Side-chain swaps in a minibinder against a DUF2262 domain-containing protein

Target, a DUF2262 domain-containing protein: MNKEQKRTYNLGYINGWLANMARINDKTNYGYDFGLHFIDKENRTLNEILDKMFENICESYELKEIEAPKELVTKTLIENWVYEFQSNSQTTHSLKDENNNFSLSDSEWKTEWVEELVSLLFATTEPLKCYELSVKNTKGFYCCDGVDYIFENESNVYRLHLSVSD

Starting binder: MPRRPLSIFELAFDLKYELYSYAEERGAKSTAELSDEAIEEILEEIREEYRDEYEEQYGDDSFDEALEILREFGEEYLEAVRSR

Structure prediction before any mutation:
Amino acid sequence: MNKEQKRTYNLGYINGWLANMARINDKTNYGYDFGLHFIDKENRTLNEILDKMFENICESYELKEIEAPKELVTKTLIENWVYEFQSNSQTTHSLKDENNNFSLSDSEWKTEWVEELVSLLFATTEPLKCYELSVKNTKGFYCCDGVDYIFENESNVYRLHLSVSD
Amino acid sequence: MPRRPLSIFELAFDLKYELYSYAEERGAKSTAELSDEAIEEILEEIREEYRDEYEEQYGDDSFDEALEILREFGEEYLEAVRSR
């Protein structure tokens, strides 16, 4: 398998996994959207790519470089975006699963699950720089709550989008 | 209803979630506590429980395709991590 084919397969695994995580959260009655988007730079600058990517979303955006991106992404997935492995009685965002014979009750499984995904994500994207992107002056509905992480290497730009909407 | 609402990768990761659930029932707290033989026993239990449901909802051979993707993921994941 050549480099491009392996990247495509790994993106398939990552996006399948992100979609699975978002679908599990749908039991909370909120619409979650998790995705990793890939763009070949093809002699374009990061700003040219992001301007195109966000042209229908917002009038402008800000980038803040992330010092410890693996740790930040892992923390936000565990703490803010994946609820399935929580065993407490937080009814607003807690999953209730009276029809499932299996329910993971231990945060150790959630940590293993998230860390494996994040490890593959960073091994696949091989970023030289990572940024948190903040949208400004949205042109329409963007999402109720969301984050955008930008991973940049010499050849490619990736956008990790995590969001929830009504 | 759309005939392909989920990708084959999504279906494969449903099996990974089930793998974790079955492992927890056996008292494990991570996949590292299980031998390769125990993992294969769990995967066969998952096949017995879910294959008919997959094939009914997602088409013939969908379970076997999802399982193959999950097995290939383990190989590709290790390769990707080691090559860094």

All structures and binding changes here were computed, not measured, and reflect how a structure prediction model rated each variant's interface.

1. The first variant combined Y17L and E24H in binder helix 1, where Y17 lay against target F85 and L104, and E24 against target L104 and W109. The pair was predicted to help binding greatly and became the parent sequence. The pose shifted, with L17 meeting target I24, L104 and W113 and H24 hydrogen-bonding to target W109. The smaller leucine may have let the helix settle better onto this hydrophobic surface.

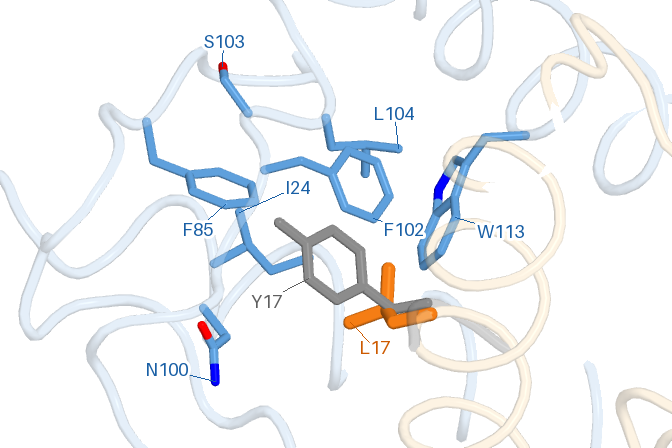
Y17L, with the old side chain gray, the new one orange, and target residues including I24, L104 and W113 blue. Here and below, any dashes link polar atoms that lie close in one sampled model; the discussion ignores those that don't recur across predictions.

2. D14E lengthened a helix 1 carboxylate that formed a salt bridge with target R23. This binder was expected to bind less avidly than the parent sequence. E14 kept the bridge and hydrogen-bonded to target N20, but binder E10 lost its backbone bond to that asparagine, perhaps a poor trade in this background.

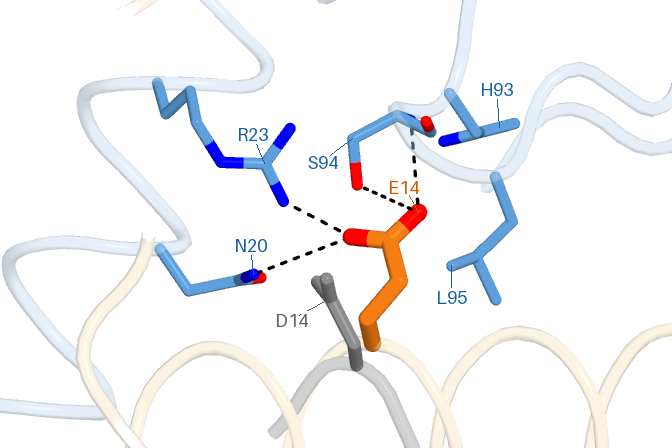
D14E beside target N20, R23 and H93.

3. E10D, F13H, S30H and R84H came together. Binder E10 had a backbone hydrogen bond with target N20, and F13 covered target Y13, G16, W17 and N20. In the binder's loops, S30 grazed target W109 and E112, and R84 had no lasting partner. The prediction classed the set as strongly affinity-reducing. No reliable pose emerged, so I can only suspect that polar histidine suited the aromatic patch beneath binder position 13 poorly.

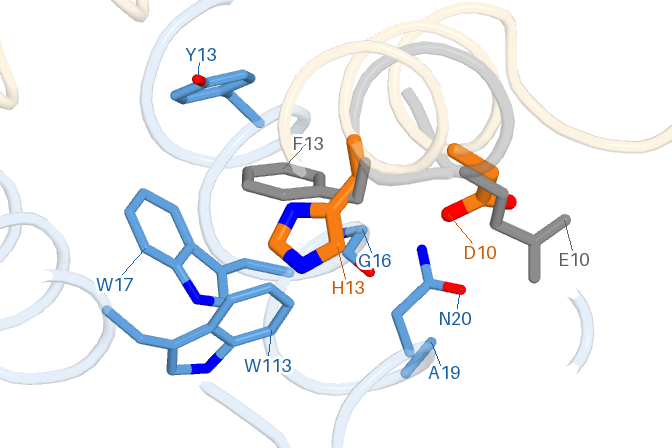
F13H and E10D laid onto the parent's pose, near target Y13, W17 and N20.

4. Next came F9Y, D14Q, E76L and Y77H. Binder F9 rested on target Y9, G12 and Y13; D14 and E76 paired with target R23 and K6, respectively; and Y77 lay on target E116 and S119. Predicted binding trailed that of the parent sequence. The new tyrosine retained target G12 and Y13, but both salt bridges vanished and H77 disengaged, losses that probably shared the blame.

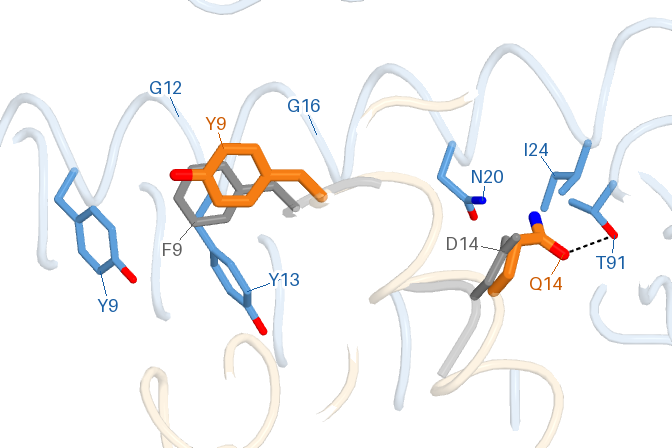
F9Y and D14Q with target Y9, G12, Y13 and N20.

5. K16R and Y77E altered two neighbors of target E116. Binder K16 formed a salt bridge with it while lying across target W17 and W113, and Y77 leaned on it from helix 3. The swaps were predicted to hurt binding. R16 hydrogen-bonded to target Y13 but lost the bridge and target W113, while E77 sat near target E116. Trading attraction for repulsion there was a plausible cause.

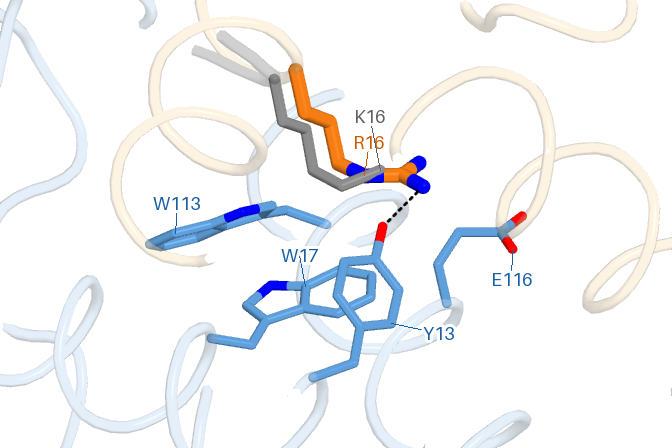
K16R among target Y13, W17, W113 and E116.

6. H24E restored the original glutamate where histidine had touched and hydrogen-bonded to target W109. This binder was expected to bind about as avidly as the parent sequence, which kept H24. Glutamate made the same kinds of contact with the tryptophan, suggesting that either residue served and that Y17L had supplied the earlier gain.

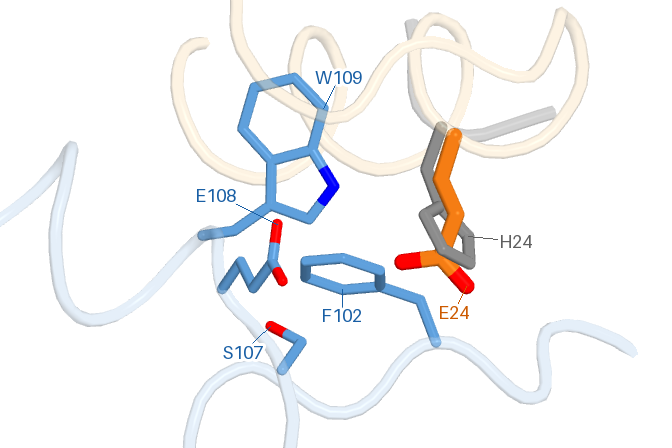
H24E beside target F102 and W109.

7. L19F, S21K, Y77W and V81A followed. Binder S21 touched target F102, Y77 touched target E116 and S119, and L19 and V81 made no consistent contact. The prediction classed the variant as affinity-enhancing, and all four swaps entered the parent sequence. K21 stayed on target F102, W77 lay against target E115 and E116, and F19 and A81 remained unengaged. The larger interface side chains may have covered more surface, though no swap was isolated.

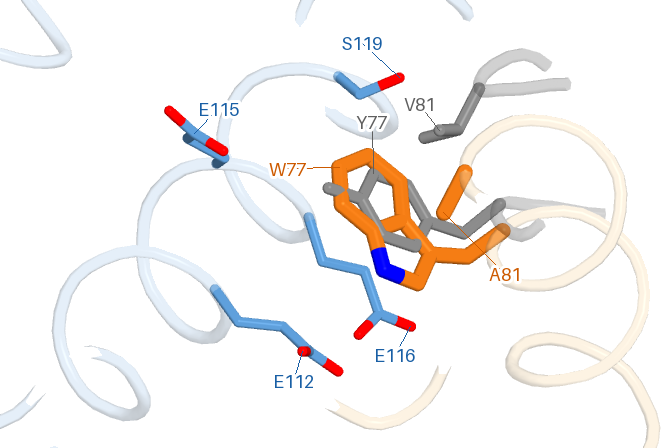
Y77W and V81A with target E112, E115, E116 and S119.

8. F13I replaced the helix 1 ring that contacted target Y13, G16, W17, N20 and W113. Modelled binding surpassed that of the parent sequence, and the swap was carried forward. Isoleucine kept all those partners except G16, while binder E72 gained a hydrogen bond to target Y9 and E76 a salt bridge to target K6. A compact hydrophobe probably fitted better among the target's rings, letting helix 3 engage.

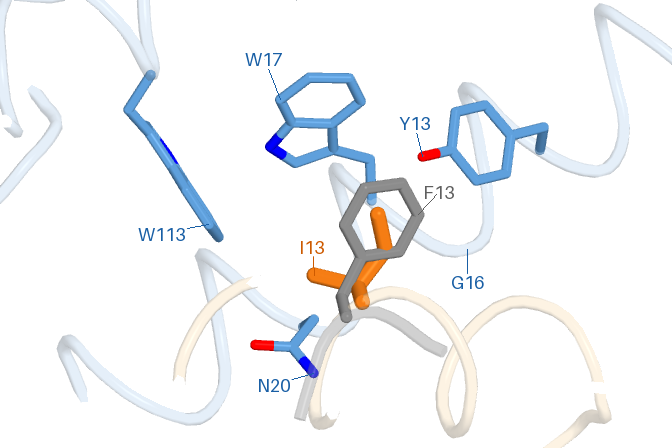
F13I among target Y13, W17, N20 and W113.

9. D14Y, K16W, K21L and E72Y removed four charges. Binder D14, K16 and E72 had paired with target R23, E116 and K6, respectively, and K21 had rested on target N100 and F102. The swaps were predicted to hurt binding badly. Y14 reached the target's H93–L95 loop and W16 lay against target W17 and W113, but this packing apparently could not repay the lost salt bridges.

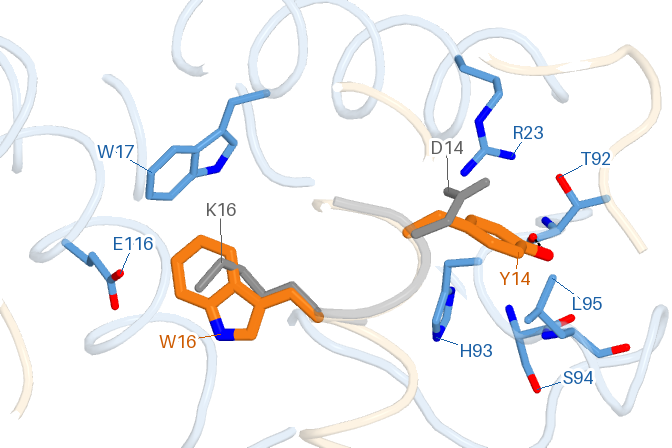
D14Y and K16W with target W17, R23, H93 and E116.

10. Y20F and W77Y exchanged aromatics. Binder Y20 nestled among target F102, L104, W109 and W113, while W77 hydrogen-bonded to target E112 and covered target E115, E116 and S119. The variant was expected to bind about as avidly as the parent sequence and was not adopted. F20 kept the same hydrophobic partners and Y77 retained target E116 and S119, so neither the hydroxyl at 20 nor the indole at 77 seemed essential.

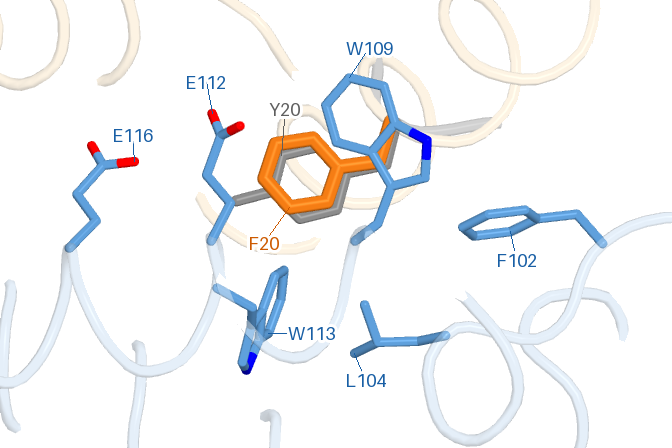
Y20F among target F102, L104, W109 and W113.

11. F73H changed a helix 3 ring seated against target Y9, N10, Y13 and L120. The prediction classed it as affinity-reducing. Histidine held only target Y13, and neighboring binder E72 lost its bonds to target K6 and Y9. The smaller, more polar ring probably filled this largely hydrophobic site too poorly to anchor the helix.

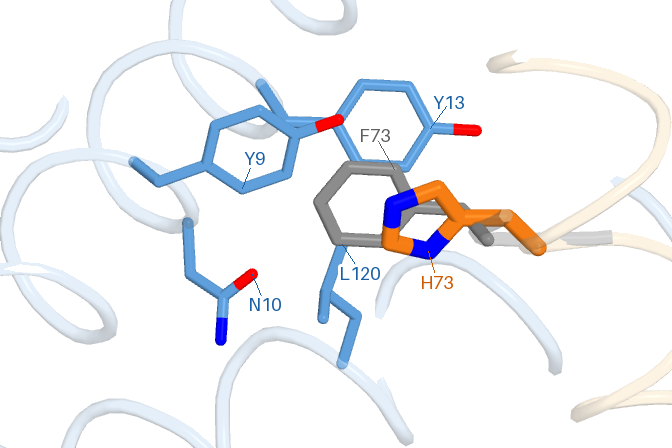
F73H beside target Y9, N10, Y13 and L120.

12. E10L, K16R, K29R and W77Y were combined. Binder E10 contacted target G16, A19 and N20; K16 and loop residue K29 paired with target E116 and E108, respectively; and W77 spanned target E112 to S119. Predicted binding fell far behind that of the parent sequence. R16 kept its bridge but left target W17 and W113, and R29 only brushed target E108, while L10 and Y77 stayed in contact. The lost lysine contacts were plausible culprits, though unproven individually.

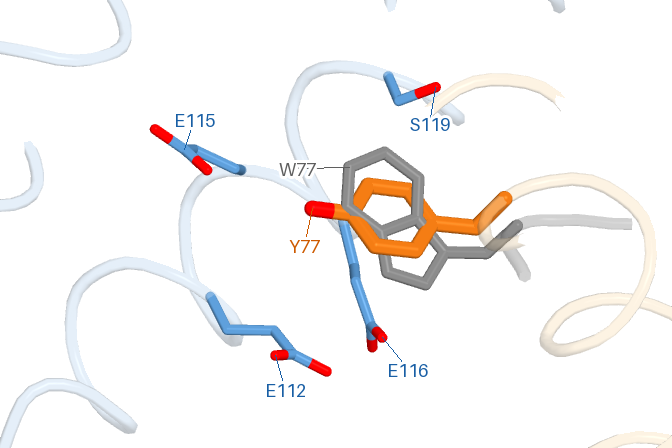
W77Y with target E112, E115, E116 and S119.

13. K21F and W77K replaced the lysine on target N100 and F102 and the tryptophan on target E112, E115, E116 and S119. The pair was predicted to hurt binding severely. F21 reached target S94 and L95, and K77 formed salt bridges with target E112 and E116, but binder A28, K29 and E72 lost contacts. The new bridges may have been a poor substitute for aromatic packing, although K21F could also have contributed.

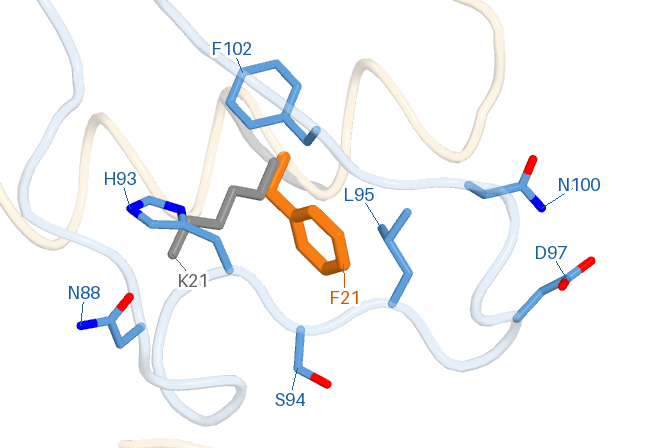
K21F near target S94, L95, N100 and F102.

14. D14E returned, now with E76Q. Binder D14 engaged target N20, R23 and H93, and E76 paired with target K6. Computed binding resembled that of the parent sequence, which was retained. E14 held target N20 and R23, while target K6 lost its bridges to binder positions 72 and 76, suggesting they were dispensable. The contacts did not clearly explain why D14E had been costlier earlier.

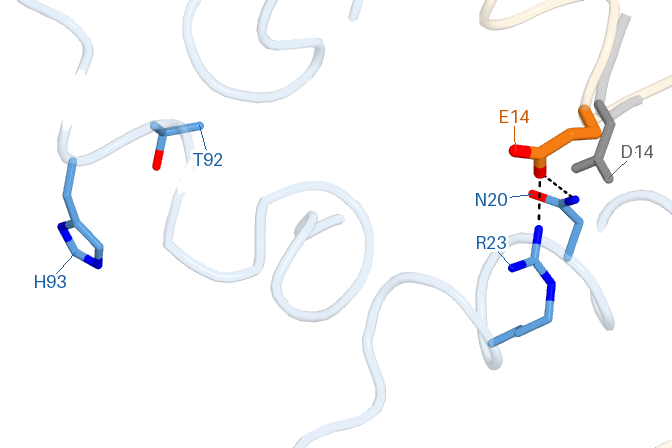
D14E with target N20, R23, T92 and H93.

15. E49T altered a helix 2 residue that only skimmed target K96. This binder was expected to bind about as avidly as the parent sequence, and the swap was not kept. Threonine found no stable partner, consistent with a peripheral position.

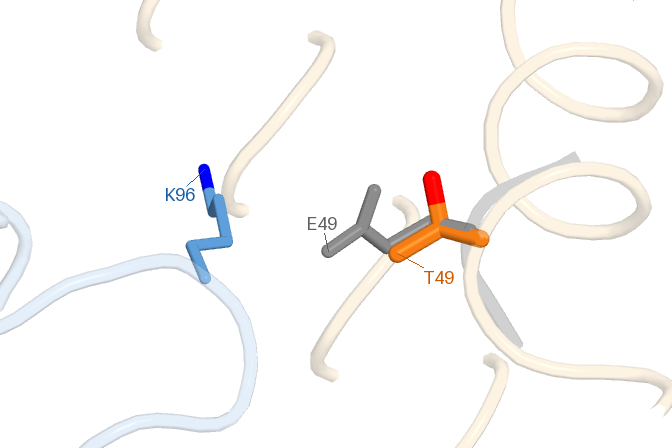
E49T near target K96.

16. F9E, K21Y, Y54F and E72D came together. Binder F9 touched target Y9, G12 and Y13; K21 touched target N100 and F102; Y54 touched target H93; and E72 bonded to target K6 and Y9. The prediction classed the set as roughly affinity-neutral. E9, Y21 and D72 each kept some or all of the old partners, while F54 disengaged. A new salt bridge from binder E10 to target R23 may have offset the losses.

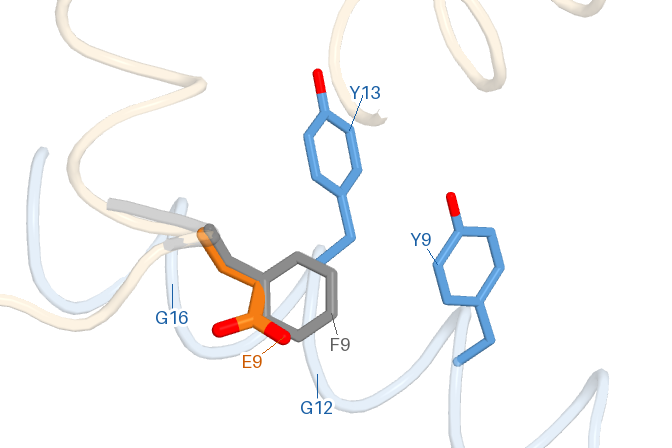
F9E beside target Y9, G12, Y13 and G16.

The best design was variant 8, predicted to bind far better than the start, with a confidently modelled interface. It carried F13I, Y17L, L19F, S21K, E24H, Y77W and V81A.

Final binder: MPRRPLSIFELAIDLKLEFYKYAHERGAKSTAELSDEAIEEILEEIREEYRDEYEEQYGDDSFDEALEILREFGEEWLEAARSR

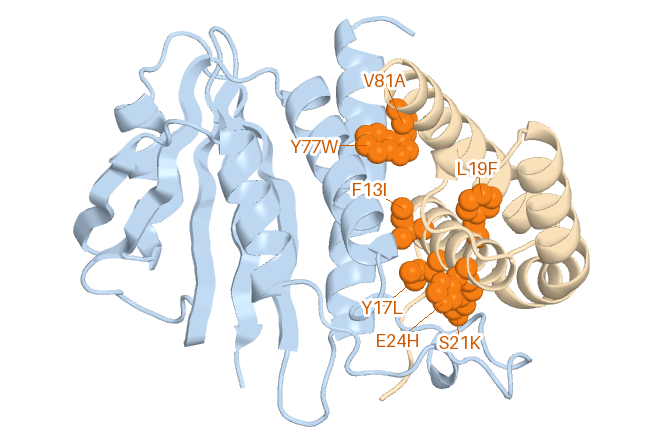
The final complex, target pale blue and binder pale orange, with side chains that differ from the start as orange spheres.

The predictions favored compact aliphatic side chains at binder positions 13 and 17, against the target surface around W17 and W113. Around them, the favored designs carried aromatics: tyrosine or phenylalanine at 20 against target F102, L104 and W109, phenylalanine at 73 against target Y13 and L120, and tryptophan or tyrosine at 77 over target E116. They also kept a carboxylate at 14, most safely aspartate, for target R23, and lysine at 16 to reach target E116 across the tryptophans, although position 16 was only tested in combination. Binder positions 9, 21, 24, 49, 54, 72 and 76 tolerated some change. The predictions argued against histidine at 73 and, less directly, against polar side chains at 13, charges at 77, arginine at 16, and trading the salt bridges at 14 and 16 for bulk.